# Side-chain replacements in a minibinder against S-ribosylhomocysteine lyase

The starting design was a three-helix minibinder of 63 residues, set against the β-sheet of bacterial S-ribosylhomocysteine lyase. All structures and binding outcomes described here were computed, and none was measured.

Target: MEKIASFTVNHLDLKTGIYVSRKDRLGPITLTTFDLRFTKPNTEPVMVTAGIHSIEHLGATFLRNHPKWKDNVIYFGPMGCRTGFYLILAGDLTSSDIIGLLCELADYVLGYEGEIPGYSPRDCGNYLDNNLDMAKYYMRKYKSEVLDNPTEDRLNYPQ

Starting design: QDFEELAELALSIVERILDDQGIEDEEAKEELQQRFYQIVERASESVSLEEFRRHLEKALRNQ

Structure prediction before any mutation:
Amino acid sequence: MEKIASFTVNHLDLKTGIYVSRKDRLGPITLTTFDLRFTKPNTEPVMVTAGIHSIEHLGATFLRNHPKWKDNVIYFGPMGCRTGFYLILAGDLTSSDIIGLLCELADYVLGYEGEIPGYSPRDCGNYLDNNLDMAKYYMRKYKSEVLDNPTEDRLNYPQ
Amino acid sequence: QDFEELAELALSIVERILDDQGIEDEEAKEELQQRFYQIVERASESVSLEEFRRHLEKALRNQ
């Protein structure tokens, strides 16, 4: 259990970005865990839960139906601190490898209309906790700050 | 060397990785169990099941 003690992320300088949080090897399987940082920790307000929840459901639907990536998705979901999402993929990947995928996700969310998938009393424990407009706001912010111009300090953790 | 046993071993290691990352989403873990067999099956095409098992047992002891 050295992940916290050995590699303390500098949250004071952390920008929005696409970061590799960890890699794990299970023989021929490598898992790459991405930190998809949507808000600057401690500098910007955390995301509202309705927006987070809406991105979670749209993202899960998009990823599970993606023609190239669906069979490699291990996990997608929000961070407990409400500043971003974790994406875990099977593959030995870099942040640059998934910029295209994340651009497609952003387009999907920004173009989405109608009811968010999986929001019903049967399918979701808190089906009233969603907000498509906030989801689009957060995704638009992420696209403009990171995806449209993915500079090196948006793809690598600060030292 | 039963393929199902290999897949369950790999899944248990992945679930530990999720726990280490602070991911406690039980619905996501249940959903992964439904899909994970295919991931292990594809990976097993590149190595023998015996070699795959040795790697998993080492990974389990070292995590």
């Amino acid at each position: 259990m050295e992940k916290i003690a050995s590699f303390t992320v500098n949250h004071l300088d952390l920008k929005t970005g696409i970061y590799v949080s960890r890699k794990d090897r299970l023989g021929p399987i490598t898992l790459t865990t991405f930190d998809l940082r949507f808000t600057k920790p401690n500098t910007e307000p955390v995301m509202v839960t309705a927006g987070i929840h809406s991105i979670e459901h749209l993202g899960a639907t998009f990823l599970r139906n993606h023609p190239k990536w669906k069979d490699n998705v291990i996990y997608f979901g929000p961070m407990g601190c409400r500043t971003g999402f974790y994406l875990i993929l099977a593959g030995d990947l870099t942040s640059s490898d998934i910029i295209g995928l994340l651009c497609e996700l952003a387009d999907y969310v920004l173009g989405y209309e109608g009811e968010i998938p999986g929001y019903s009393p049967r399918d979701c424990g808190n089906y009233l906790d969603n907000n498509l407009d906030m989801a689009k706001y957060y995704m638009r912010k992420y696209k403009s700050e990171v995806l449209d111009n993915p500079t090196e300090d948006r793809l690598n953790y600060p030292q | 060397q039963d393929f199902e046993e290999l897949a369950e071993l790999a899944l248990s290691i992945v679930e530990r990785i999720l726990d280490d990352q602070g991911i406690e989403d039980e619905e996501a873990k249940e959903e992964l169990q439904q899909r994970f067999y295919q991931i292990v099956e594809r990976a097993s095409e590149s190595v023998s099941l015996e070699e795959f098992r040795r790697h998993l047992e080492k990974a389990l002891r070292n995590q």

Helix 1 lay across target Asp24, Leu26, Leu31 and Thr33, and the following loop reached target Tyr75 and Tyr86. Helix 2 ran from target Arg64 and Ile74 to Pro28 and Ile29, while helix 3 covered the target's turn from Leu26 to Ile29. Each mutant was built from the best design so far, the incumbent, and compared with it. All replacements were in the binder.

## The binder's loop and nonpolar face

With Ile23→Arg and Phe52→Val, the binder was predicted to bind far less avidly. Ile23 had rested against target Tyr75 and Tyr86, and Phe52 against target Pro28 and Ile29. The mutant could not be placed reliably, and either the new charge or the lost ring may have been responsible.

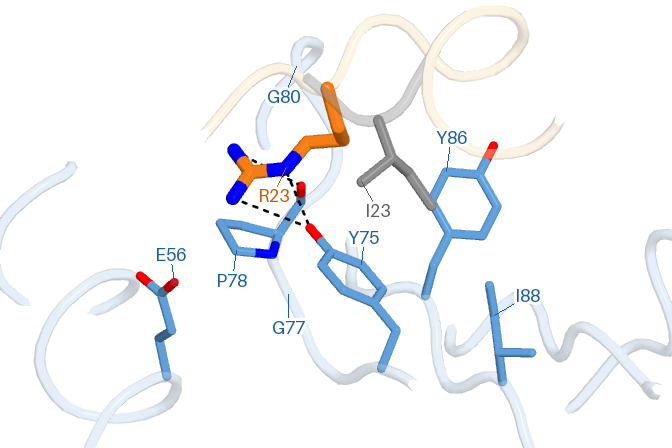
Ile23→Arg near target Tyr75 and Tyr86, with the old side chain gray, the new one orange and target residues blue. Here and below, any dashes link polar atoms that lie close in one sampled model; the discussion ignores those that don't recur across predictions.

Applied to the incumbent, Ile39→Leu strongly disfavored predicted binding. Isoleucine had only grazed target Ile29, Asp71 and Ile74, whereas leucine settled against target Ile29 and Ala90. Binder Val14 and Ala43 lost their contacts with target Leu31 and Pro28, respectively, but these shifts did not clearly explain so large a penalty.

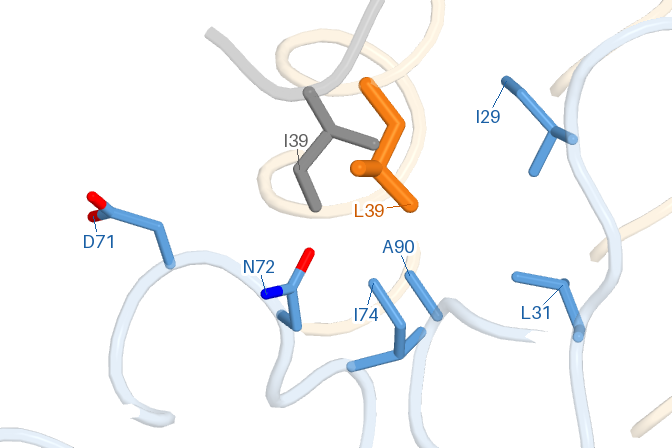
Ile39→Leu among target Ile29, Ile74 and Ala90.

Ala43→Leu likely made a much poorer binder. The alanine methyl had met target Pro28 and Ile29, and leucine left the binding mode uncertain, perhaps because there was little room beside the turn.

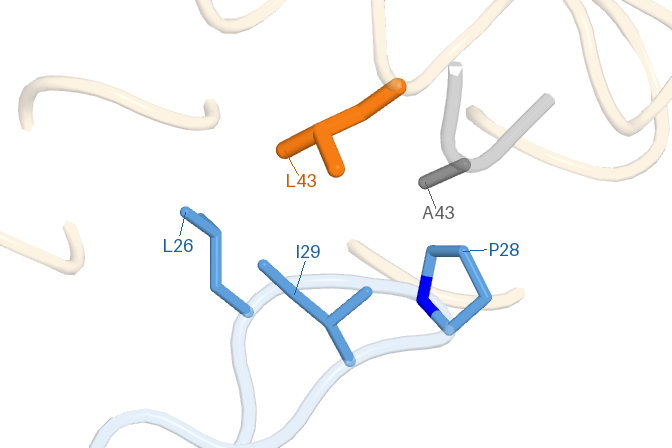
Ala43→Leu beside target Pro28 and Ile29.

With Glu31→Val, Ala43→Ser and Phe52→Leu, expected binding was far weaker and no dependable arrangement emerged. Valine could not keep the glutamate's salt bridge to target Arg64, while the other replacements put a hydroxyl and a smaller side chain where nonpolar groups had met target Pro28 and Ile29. Their effects could not be separated.

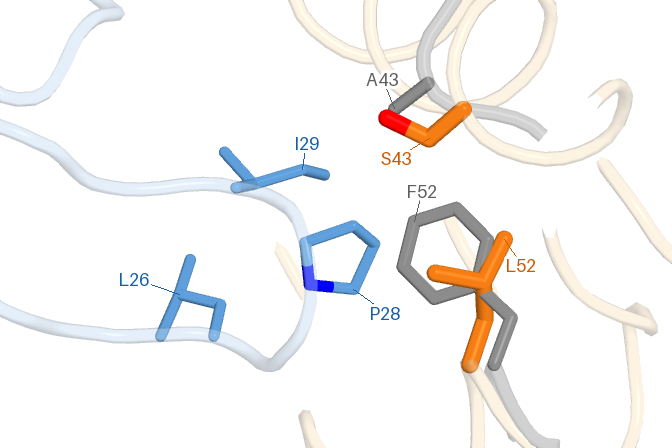
Phe52→Leu and Ala43→Ser near target Leu26, Pro28 and Ile29.

Val14→Thr strongly disfavored computed binding. Valine had touched target Leu31, and the mutant's position was unresolved. Since threonine has nearly the same shape, the likely cost was a hydroxyl in nonpolar surroundings.

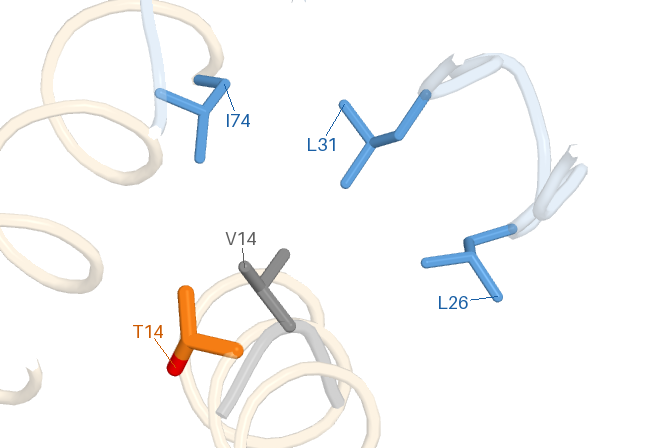
Val14→Thr near target Leu26, Leu31 and Ile74.

## The sheet beneath helices 1 and 3

Gln21→Leu gave a binder predicted to be on par with the incumbent, and it was not retained. Leucine gave up a hydrogen bond to target Ser21 but still lay against target Thr33 and Tyr86, while binder Asp20 gained a salt bridge to target Arg22. The hydrogen bond thus appeared dispensable.

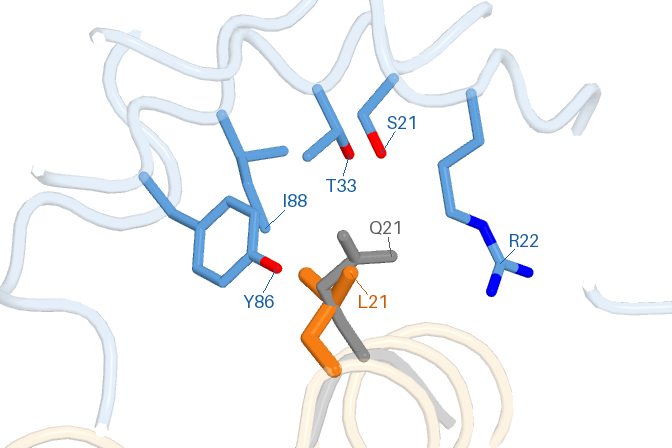
Gln21→Leu among target Ser21, Thr33 and Tyr86.

With Leu56→Phe, modelled binding was far less avid. Both side chains contacted target Leu26, but the mutant lost the contacts of binder Val14 with target Leu31 and binder Ala43 with target Pro28. The larger ring may have disturbed how the helices sat.

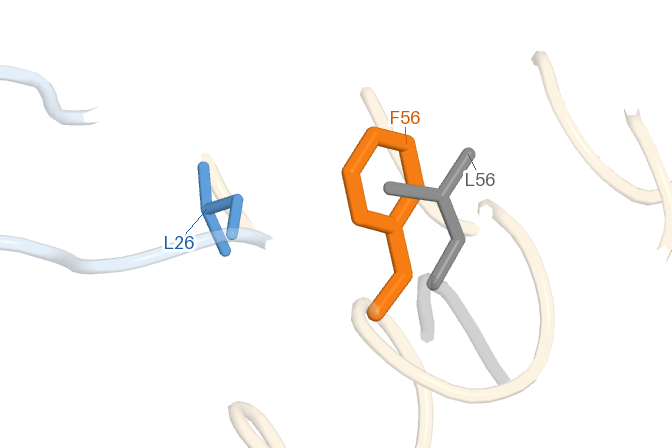
Leu56→Phe beside target Leu26.

Together, Ile17→Phe and Arg35→Tyr heavily disfavored predicted binding, leaving no trustworthy complex. Ile17 had lain against target Asp24. Arg35 had hydrogen-bonded to the backbone of target Val73 and touched target Arg64 despite their like charges. Removing that repulsion did not rescue the pair, and either ring may have fitted poorly.

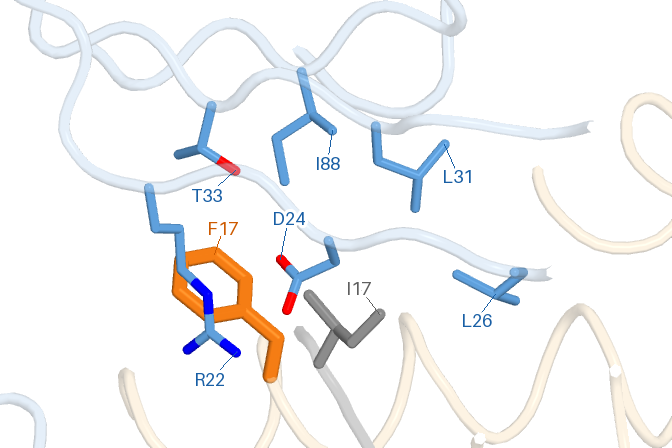
Ile17→Phe near target Arg22, Asp24 and Leu31, with the mutant laid onto the earlier design's pose.

Asp20→Tyr, Gln21→Glu and Arg42→Gly probably yielded a much weaker binder. Asp20 had only brushed target Arg22, Gln21 had bonded to target Ser21, and Arg42 to the backbone of target Asp71. The mutant had no well-defined placement. A charge against target Tyr86 and a helix-weakening glycine were both possible causes.

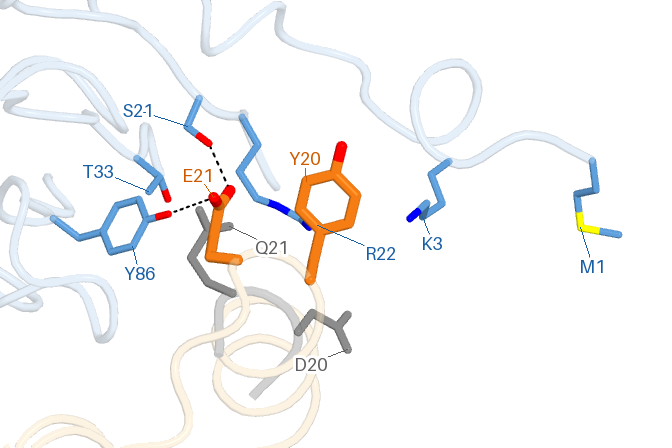
Gln21→Glu and Asp20→Tyr near target Ser21, Arg22, Thr33 and Tyr86.

With Ile17→Gln and Gln21→Phe, predicted avidity fell sharply and the docking was again uncertain. The pair made the side chain over target Asp24 polar and enlarged the one facing target Thr33 and Tyr86. Neither replacement was tested alone.

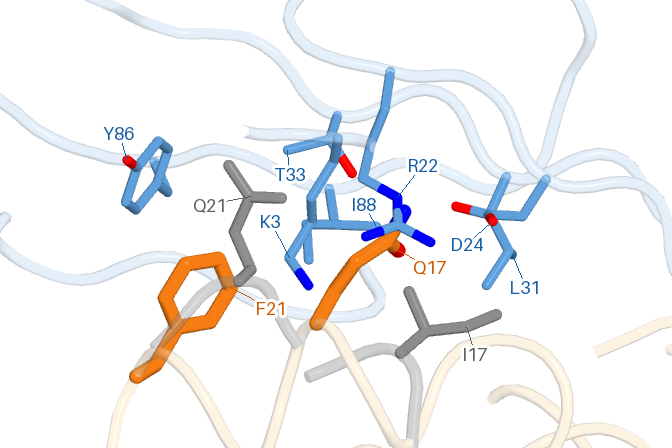
Gln21→Phe and Ile17→Gln near target Asp24, Thr33 and Tyr86, with the mutant laid onto the earlier design's pose.

## The surface around target Leu26, Ile29 and Leu31

Applied together, Ile13→Trp, Gln21→Leu and Glu31→Asp favored predicted binding, and this mutant became the incumbent. Isoleucine had reached only target Leu26, whereas tryptophan spread over target Asp24, Arg25, Leu26 and Leu31. Leu21 stayed against target Thr33 and Tyr86, and Asp31 preserved the salt bridge to target Arg64. Binder Phe36 and Ile39 gained contacts with target Leu31 and Ile29, respectively, as the binder drew away from target Pro28. The broad indole was a plausible source of the gain, given that Gln21→Leu had been neutral alone, but it was never isolated.

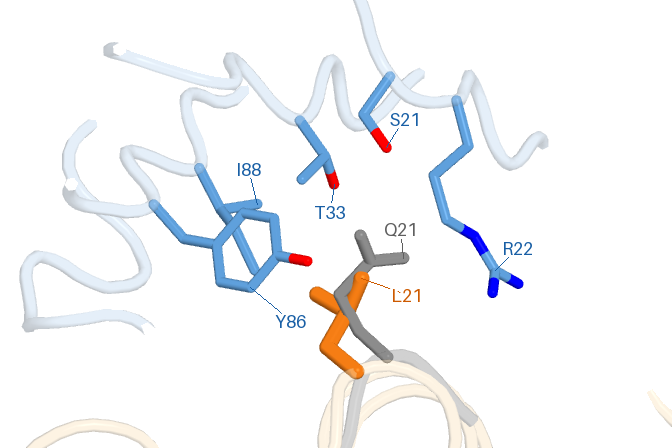
Gln21→Leu near target Arg22, Thr33 and Tyr86.

Ile39→Leu, made on this new background, likely gave a better binder and was carried forward. Leucine kept isoleucine's contacts with target Ile29 and Ala90 but not Ile74. Binder Leu32 now met target Tyr75, which binder Leu18 and Ala28 had left. The same replacement had been strongly unfavorable earlier, so its value apparently depended on the seating produced by the intervening replacements.

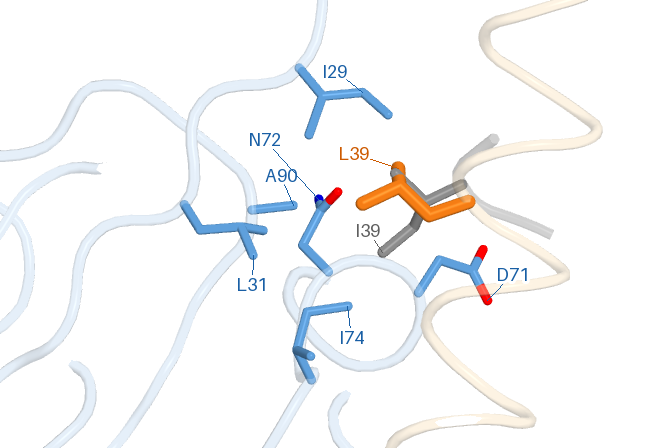
Ile39→Leu near target Ile29, Leu31, Ile74 and Ala90.

With Leu18→Tyr, Glu27→Tyr and Ala59→Arg, the binder was expected to bind much less avidly. Leu18 had skimmed target Ile88, whereas Tyr18 touched target Tyr75 and hydrogen-bonded to the backbone of target Ile74. Position 27 remained without a stable partner, and Arg59 met target Leu26 as alanine had. Binder Leu32, Phe36 and Phe52 lost their contacts with target Tyr75, Leu31 and Leu26, respectively, which may have outweighed the new bond.

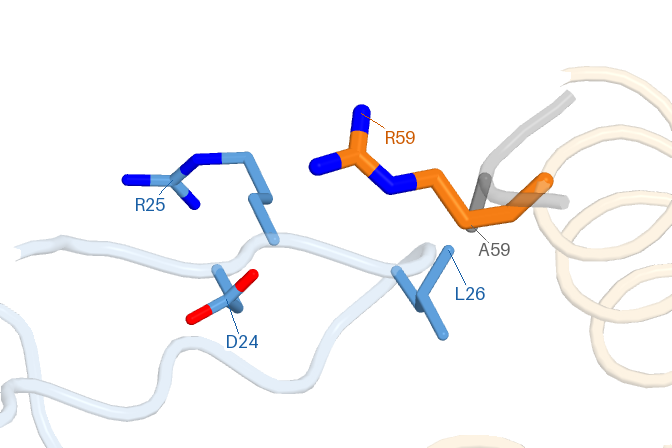
Ala59→Arg near target Asp24, Arg25 and Leu26.

Leu21→Ile with Leu39→Asp strongly disfavored modelled binding. Ile21 kept target Tyr86 but lost Thr33, and Asp39 no longer engaged target Ile29 or Ala90. Binder Arg42 also lost its bond to target Asp71. A carboxylate at a nonpolar site was the likelier cause, although this was not tested separately.

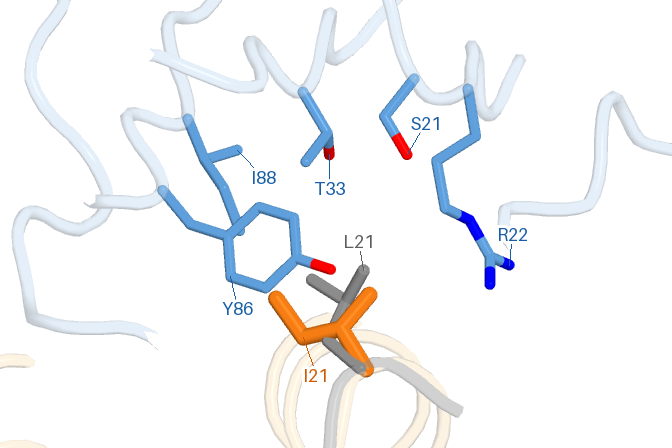
Leu21→Ile among target Arg22, Thr33 and Tyr86.

## The Ile74–Tyr75 strand and the neighbouring turn

Leu18→Ile and Leu32→Tyr produced a binder predicted to surpass the incumbent, and both were retained. Ile18 only lightly touched target Tyr75 and Ile88. Tyr32 covered target Ile74 and Tyr75 as leucine had, possibly with more surface, and binder Ile23 gained contact with target Tyr86. Credit belonged to the pair. The salt bridge from binder Asp31 to target Arg64 disappeared, suggesting that it was not essential.

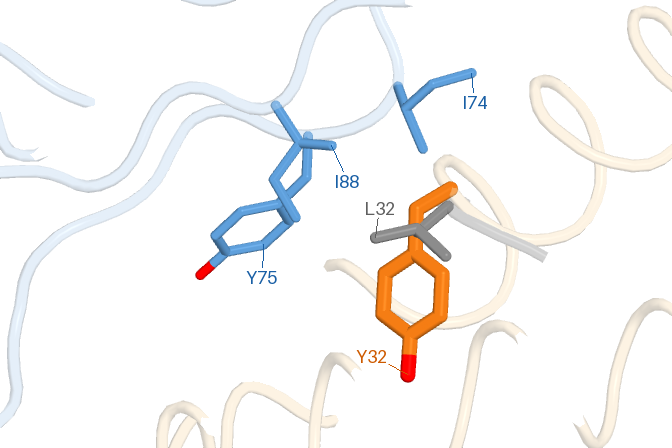
Leu32→Tyr beside target Ile74, Tyr75 and Ile88.

With Val14→Ile, Phe36→Trp and Arg42→Lys, the binder was predicted to bind about as before, and the incumbent stood. Ile14 met target Leu31 more fully than valine had, and Trp36 extended from target Leu31 to Leu26 and Ile29. However, Lys42 lost the backbone bond to target Asp71, and binder Glu27 approached the like-charged target Glu56. Gains and losses may have cancelled.

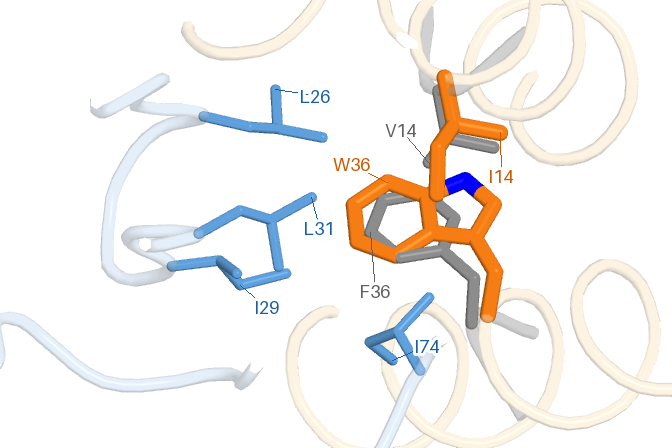
Phe36→Trp and Val14→Ile among target Leu26, Ile29, Leu31 and Ile74.

Phe36→Ala and His55→Tyr heavily disfavored computed binding. Tyr55 added target Pro28 to histidine's contacts with Leu26 and Gly27, but Ala36 no longer reached target Leu31. Binder Tyr32 and Leu39 also parted from target Ile74 and Ile29, respectively. A cavity left by the missing ring was a plausible, though unisolated, cause.

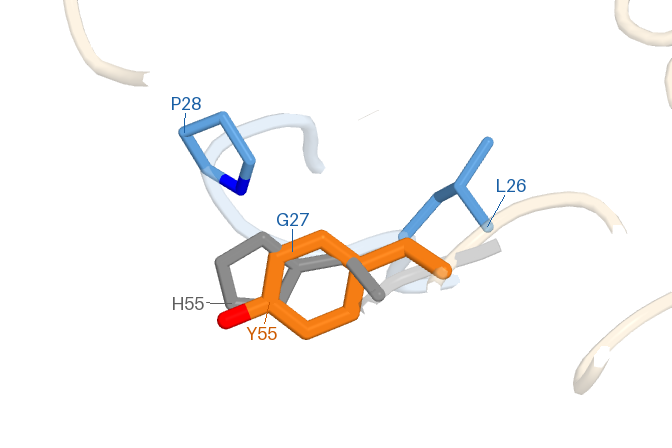
His55→Tyr beside target Leu26, Gly27 and Pro28.

## The interface as a whole

The best design combined Ile13→Trp, Leu18→Ile, Gln21→Leu, Glu31→Asp, Leu32→Tyr and Ile39→Leu. It was predicted to bind far better than the starting design, with a confidently modelled interface.

Final design: QDFEELAELALSWVERIIDDLGIEDEEAKEDYQQRFYQLVERASESVSLEEFRRHLEKALRNQ

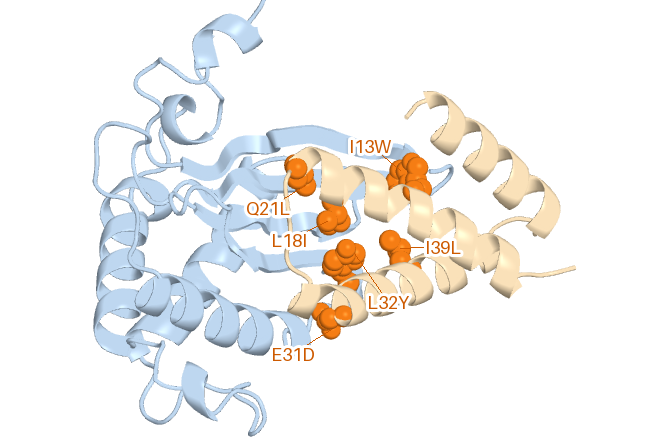
The final complex, with the target pale blue, the binder pale orange and side chains that differ from the start as orange spheres.

The predictions favored nonpolar coverage of the target's sheet, with side chains sized to each site. Binder Trp13 spanned target Asp24 to Leu26 and shared target Leu31 with binder Phe36. Binder Leu21 and Ile23 met target Tyr86, and binder Tyr32 covered target Ile74 and Tyr75. Binder Leu39 suited target Ile29 and Ala90, though only after other replacements were in place. Helix 3 enclosed target Leu26 with Phe52, His55, Leu56 and Ala59. At the rim, binder Asp20 paired with target Arg22 and binder Arg42 bonded to the backbone of target Asp71, whereas the polar links to target Ser21 and Arg64 appeared expendable.

The clearest predicted liabilities were a hydroxyl at binder position 14, leucine in place of the small Ala43, and phenylalanine in place of Leu56. Combined replacements argued more tentatively against charge at binder positions 23 and 39, and against shrinking Phe36 or Phe52.